Client: How does a small helical binder grip a site where exposed leucines, valines and aromatic rings lie among charged side chains? My target is a Cu(I)-responsive transcriptional regulator from Alphaproteobacteria, possibly just one domain of it.

Target: MNIGAAAQASGLPQKTIRSYEEIGLLTADRAANGYRDYTTEDVHRLRFLQRSRSLGFSVAECRQLLSLYTDRDRAGADVKAVASEKLAEVDRKITELTELRIN

Starting binder: MEILDKLKEILEEAKTKELSESEMAVYLLMRLTVQIYELGMEIFERRGGLNPEAKRDFEEFIEERMRALLKQYEEAAAQ

Structure prediction before any mutation:
Amino acid sequence: MNIGAAAQASGLPQKTIRSYEEIGLLTADRAANGYRDYTTEDVHRLRFLQRSRSLGFSVAECRQLLSLYTDRDRAGADVKAVASEKLAEVDRKITELTELRIN
Amino acid sequence: MEILDKLKEILEEAKTKELSESEMAVYLLMRLTVQIYELGMEIFERRGGLNPEAKRDFEEFIEERMRALLKQYEEAAAQ
């Protein structure tokens, strides 16, 4: 499917999809006409990325989660470890913000 | 898991309440924790039963945290 259809199916702006390709989070094949051809699997990855970004995961963290999602050789990376680090980071941020509000 | 269902109930009820500052902080942590659980379980589902020990470790970690957050929320609500 073209980038417009992928954007609609994933819920991401086309600019965001292009940005993800520029930084290597997603690589789409080229159709015979030279345009990007997004697969259904690419849409699943985009939806996964959208949710991960909305939860506050960094680009680096999203790359790690996506490698686990796609069952790559880095499948030994621990989902628990990434989740634990994010939750600890958020705990610290909430504590800091709460202290700033009180003061 | 039963704790997940209980947290989802509390999160739904809390949408219509005026929460204290302490309750709001714990509410946000509970909501994030449930969402991270769902994201992680989607990863394990796509792996088709690979890494069952890693899945169990993740589930146990998340369940323990959910129980701790429920206790914290109940304490904040009692203030």

Consultant: It has to cover greasy surface without stranding charges away from water. Every structure and outcome here is a computed prediction, untested by experiment.

Client: Take R46L in the binder's second helix. The arginine forms a salt bridge with target E41, lies against target Y69 and hydrogen-bonds to its backbone.

Consultant: That mutant is predicted to bind far more weakly than the starting design. No reliable pose emerges, but leucine can make neither polar link, which probably explains the loss.

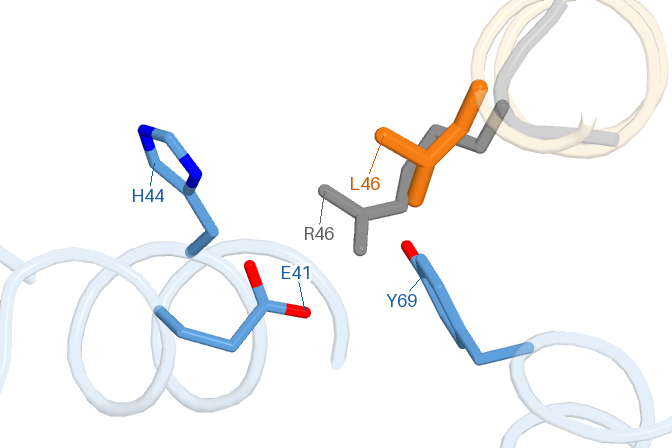
R46L beside target E41, H44 and Y69, with the old side chain gray, the new one orange and target residues blue. In every panel, a dashed line is a polar contact in that particular model; the description keeps to bonds found in a majority of the models.

Client: What about I43V? In the same helix, this isoleucine nestles among target F48, L68, Y69 and V79.

Consultant: It underperforms badly in silico, with no dependable placement on the target. Valine is only one carbon smaller, so this hydrophobic pocket seems to need close filling.

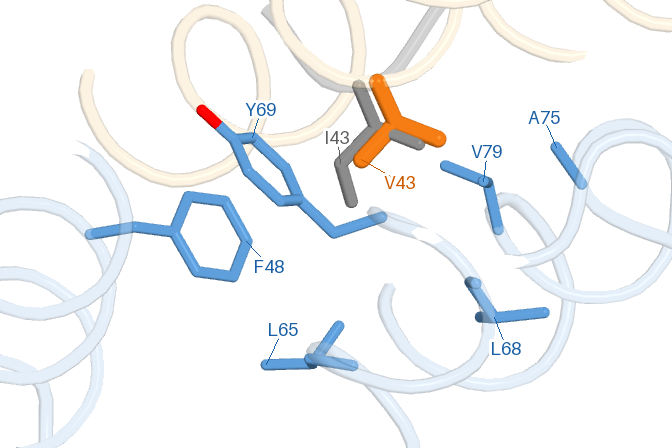
I43V amid target F48, L65, L68, Y69, A75 and V79.

Client: And L29Y, earlier in that helix, where leucine rests on target I94?

Consultant: Predicted binding is much weaker. Tyrosine touches target V90, D91 and I94, but other contacts go, including binder I36 against target F57. The rigid ring may nudge the helix out of its fit.

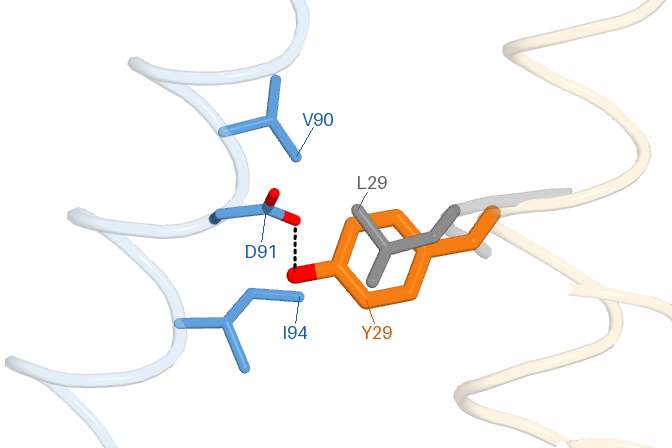
L29Y with target V90, D91 and I94.

Client: Binder I36, mid-helix, sits against target F57, A83 and L87. How does I36W do?

Consultant: It falls far behind the starting design in silico, and its position on the target is uncertain. Tryptophan is probably too bulky for that space.

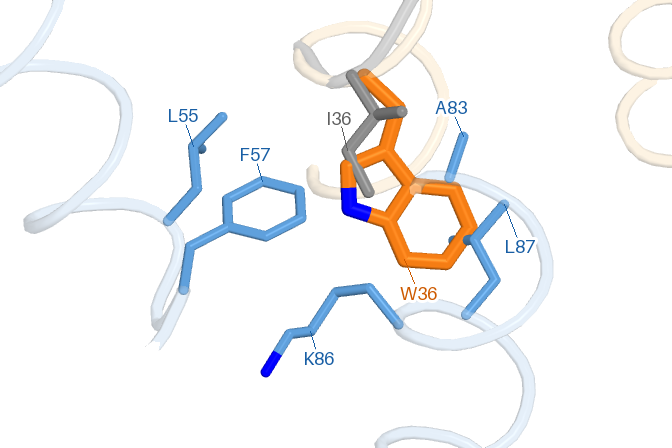
I36W, laid onto the earlier design's pose, with target L55, F57, A83, K86 and L87.

Client: Would R46M differ, replacing the arginine that links to target E41 and Y69?

Consultant: This too is predicted to bind far more weakly, without a trustworthy pose. Methionine is long and flexible, so together with leucine it suggests that the charged, hydrogen-bonding tip matters here.

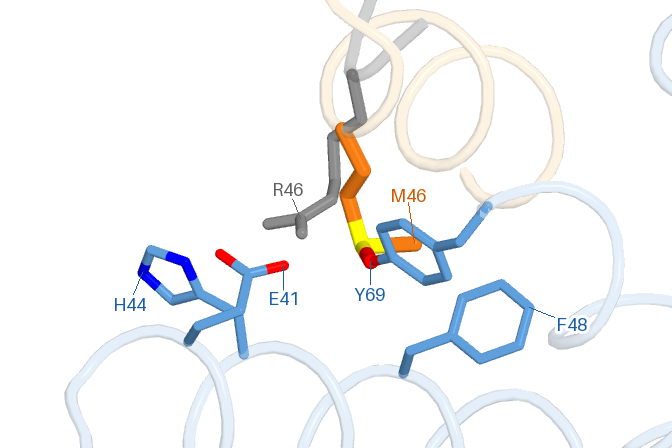
R46M near target E41, H44, F48 and Y69.

Client: In the binder's third helix, A54 has no lasting contact with the target. What does A54E do?

Consultant: It outperforms the starting design in silico and becomes the running best. Glutamate reaches target G76 and A77, although binder L39 loses target R51. G76 and A77 begin a helix, whose partial positive charge may welcome a carboxylate.

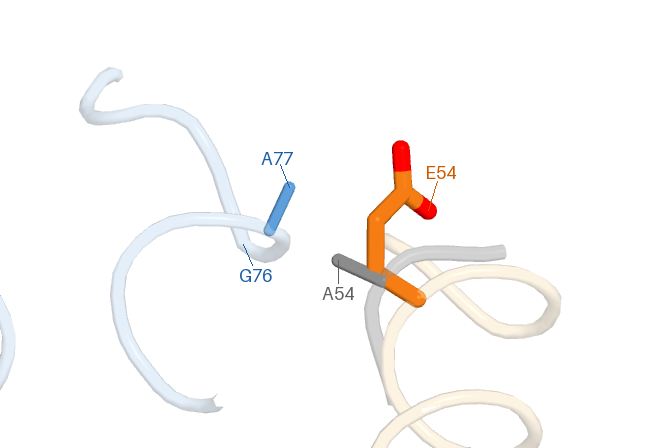
A54E next to target G76 and A77.

Client: On that background, how about L29R, replacing the leucine on target I94?

Consultant: The mutant is predicted to bind more tightly, so the running best now carries L29R/A54E. Arginine keeps I94, forms a salt bridge with target D91 and hydrogen-bonds to target T95, while binder L39 regains target R51. Unlike tyrosine, it can presumably bend along the greasy patch and present a charge beyond it.

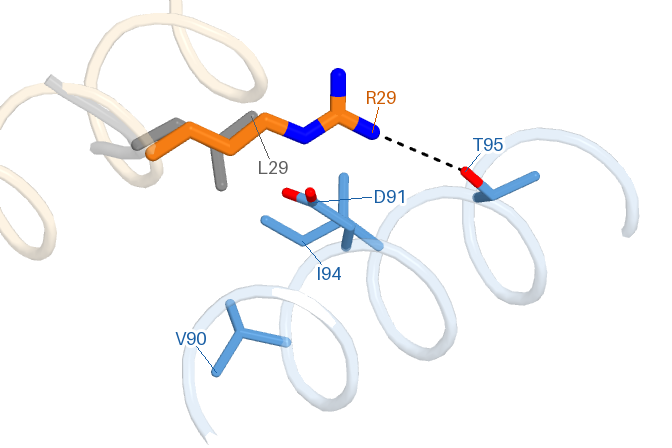
L29R with target V90, D91, I94 and T95.

Client: Consider I36M. The isoleucine now touches target F57, A83, K86 and L87.

Consultant: It underperforms the running best in silico. Methionine meets the same residues, so those contacts don't explain it, though others rearrange elsewhere. A compact, branched side chain may fit better than a floppy or bulky one.

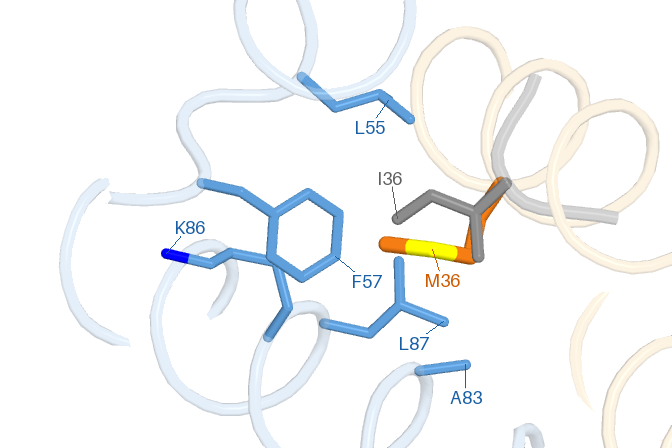
I36M among target L55, F57, A83, K86 and L87.

Client: And F61M? That third-helix ring lies across target K80, S84 and L87.

Consultant: Predicted binding is about the same, and the change is not kept. Methionine holds K80 and S84 but loses L87, and binder L32 and I36 also shed contacts. An aromatic ring appears optional.

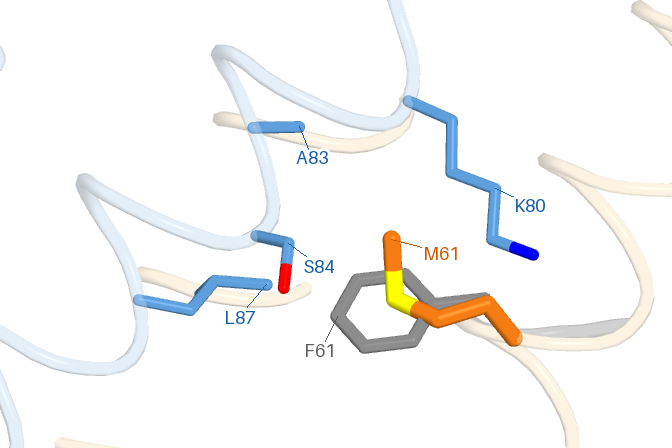
F61M beside target K80, A83, S84 and L87.

Client: What happens with Q35S, where the second-helix glutamine leans on target L55?

Consultant: It ties with the running best in silico, so glutamine stays. Serine still touches L55, suggesting that the long amide side chain adds little.

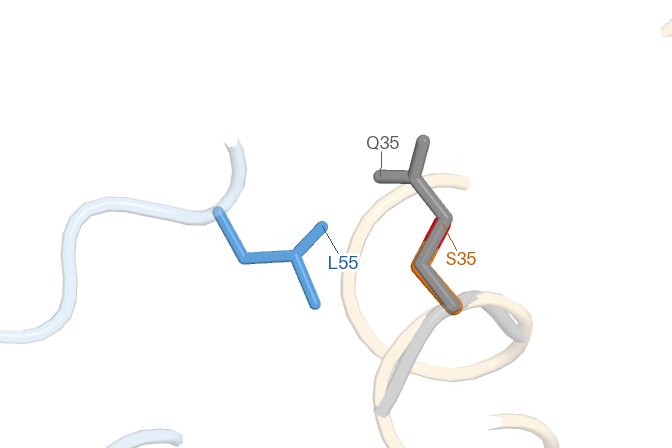
Q35S against target L55.

Client: R65, in the binder's third helix, contacts target L87 and pairs with target D91. How does R65N fare?

Consultant: It is predicted to bind more weakly. Asparagine makes no steady target contact, and binder R29 loses its hydrogen bond to target T95. Arginine's reach and charge both seem useful beside D91.

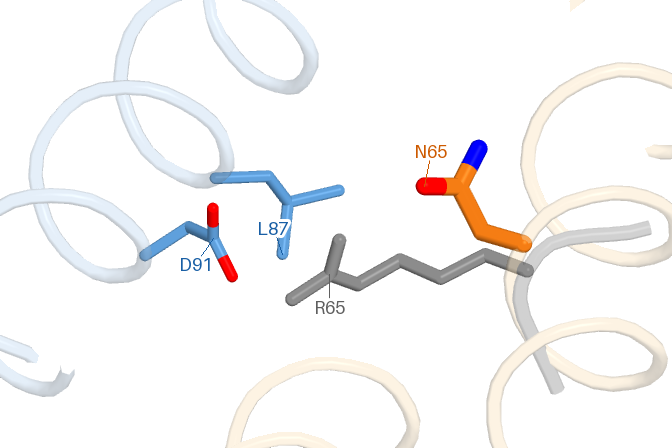
R65N near target L87 and D91.

Client: What of E38D, at a second-helix glutamate that only grazes target R51?

Consultant: The prediction hardly moves, and glutamate remains. Aspartate also just brushes R51, so this position probably contributes little.

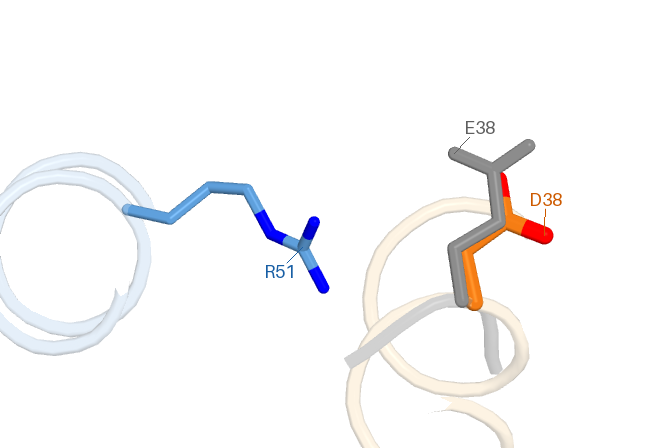
E38D near target R51.

Client: Its neighbor L39 rests against target F48 and R51. What does L39S give?

Consultant: A mutant predicted to bind far more weakly. The pose shifts: serine hydrogen-bonds to the backbone of target Y69, and binder L32 leaves target L55 and L87 for F48. Leucine's greasy bulk likely holds the helix in register.

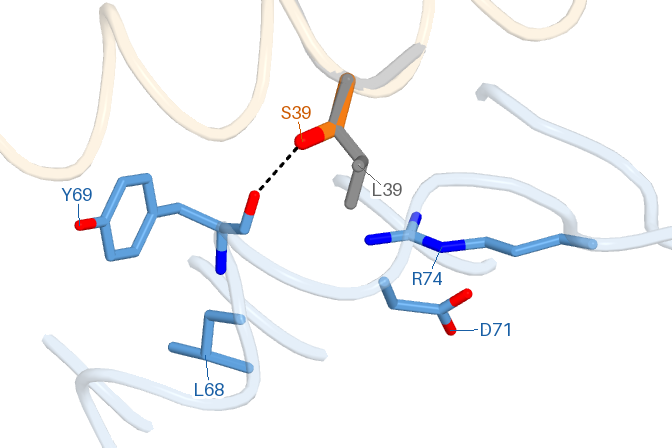
L39S, with the old binder laid onto the new pose, near target L68, Y69, D71 and R74.

Client: How about E18K, in a binder loop with no persistent target contact?

Consultant: It performs about equally in silico and is set aside. Lysine finds no partner either, as expected for a position away from the interface.

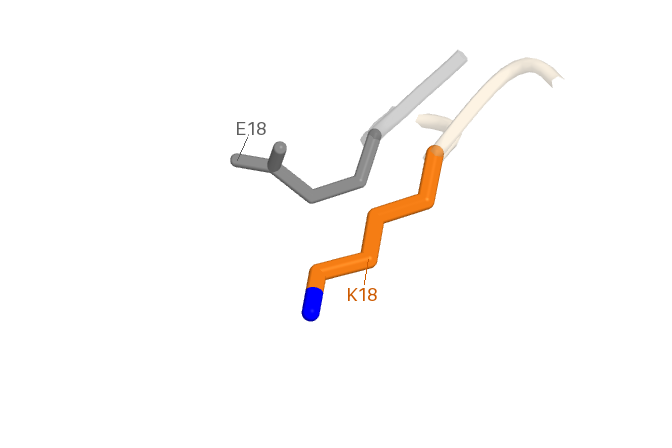
E18K, with no target residue close enough to be drawn.

Client: Suppose F61E replaces the ring on target K80, S84 and L87.

Consultant: Predicted binding drops sharply. Glutamate keeps only K80, without forming a salt bridge. Since methionine is tolerated, the position seems to want a sizable nonpolar side chain.

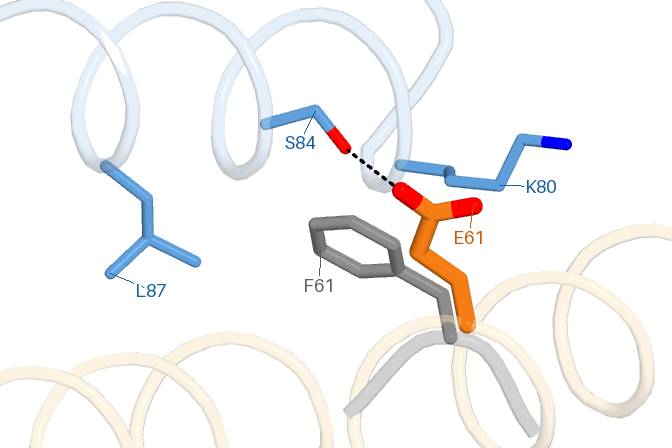
F61E with target K80, S84 and L87.

Client: And E54L, replacing the glutamate against target G76 and A77?

Consultant: It underperforms the running best by a wide margin in silico. Leucine touches only G76, binder N51 loses that same residue, and binder R47 loses its hydrogen bond to the backbone of target R74. With alanine also behind glutamate, polarity or charge looks more valuable here than bulk.

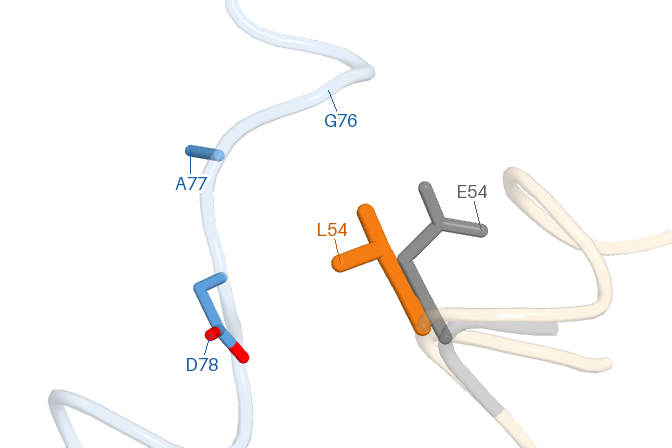
E54L beside target G76, A77 and D78.

Client: In the second helix, E42 forms a salt bridge with target R51, and both touches and hydrogen-bonds to target Y69. What about E42H?

Consultant: Binding is predicted to be roughly unchanged, so glutamate stays. Histidine retains only the packing against Y69, while binder E54 gains a salt bridge with target R74. Either the lost polar links matter little or the rearrangement offsets them.

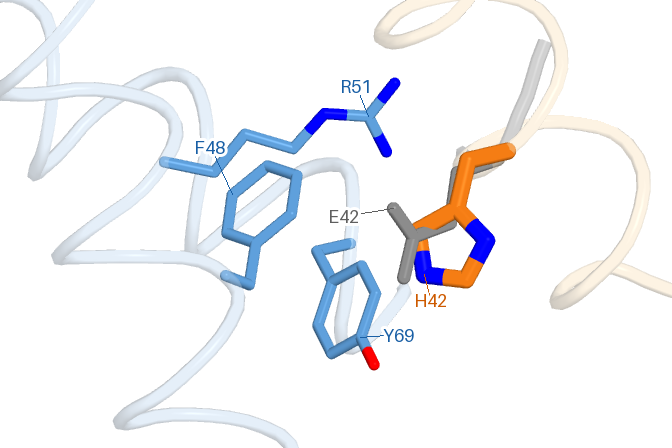
E42H with target F48, R51 and Y69.

Client: Which design comes out on top?

Consultant: L29R/A54E, which far outperforms the starting design in silico and has a confidently modelled interface.

Its sequence: MEILDKLKEILEEAKTKELSESEMAVYLRMRLTVQIYELGMEIFERRGGLNPEEKRDFEEFIEERMRALLKQYEEAAAQ

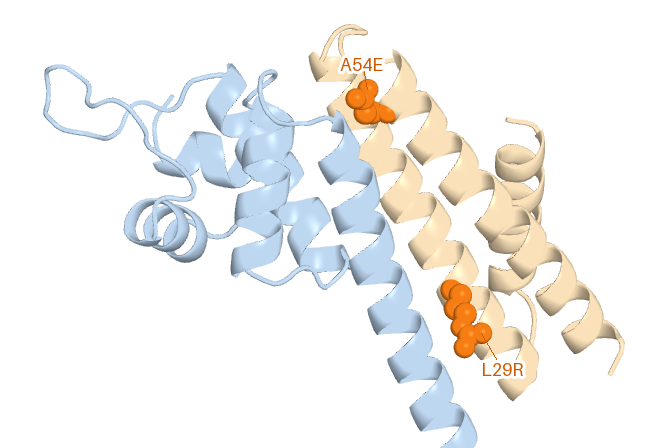
The whole final complex, with the target pale blue, the binder pale orange and the side chains that differ from the start as orange spheres.

Client: So what does this target want from a binder?

Consultant: The predictions favor a closely fitted hydrophobic core: binder I43 in the pocket of target F48, L68, Y69 and V79, binder L39 on target F48, and binder I36 between target F57 and L87. Binder position 61 takes phenylalanine or methionine.

Around that core, they favor long, charged side chains: binder R46 for target E41 and Y69, binder R29 and R65 for target D91, and binder E54 at the helix beginning with target G76. Binder positions 18, 35, 38 and 42 tolerate the changes tried.

They disfavor shrinking binder 39, 43 or 65, large rings at 29 or 36, methionine at 36, glutamate at 61, and greasy replacements at 46 or 54.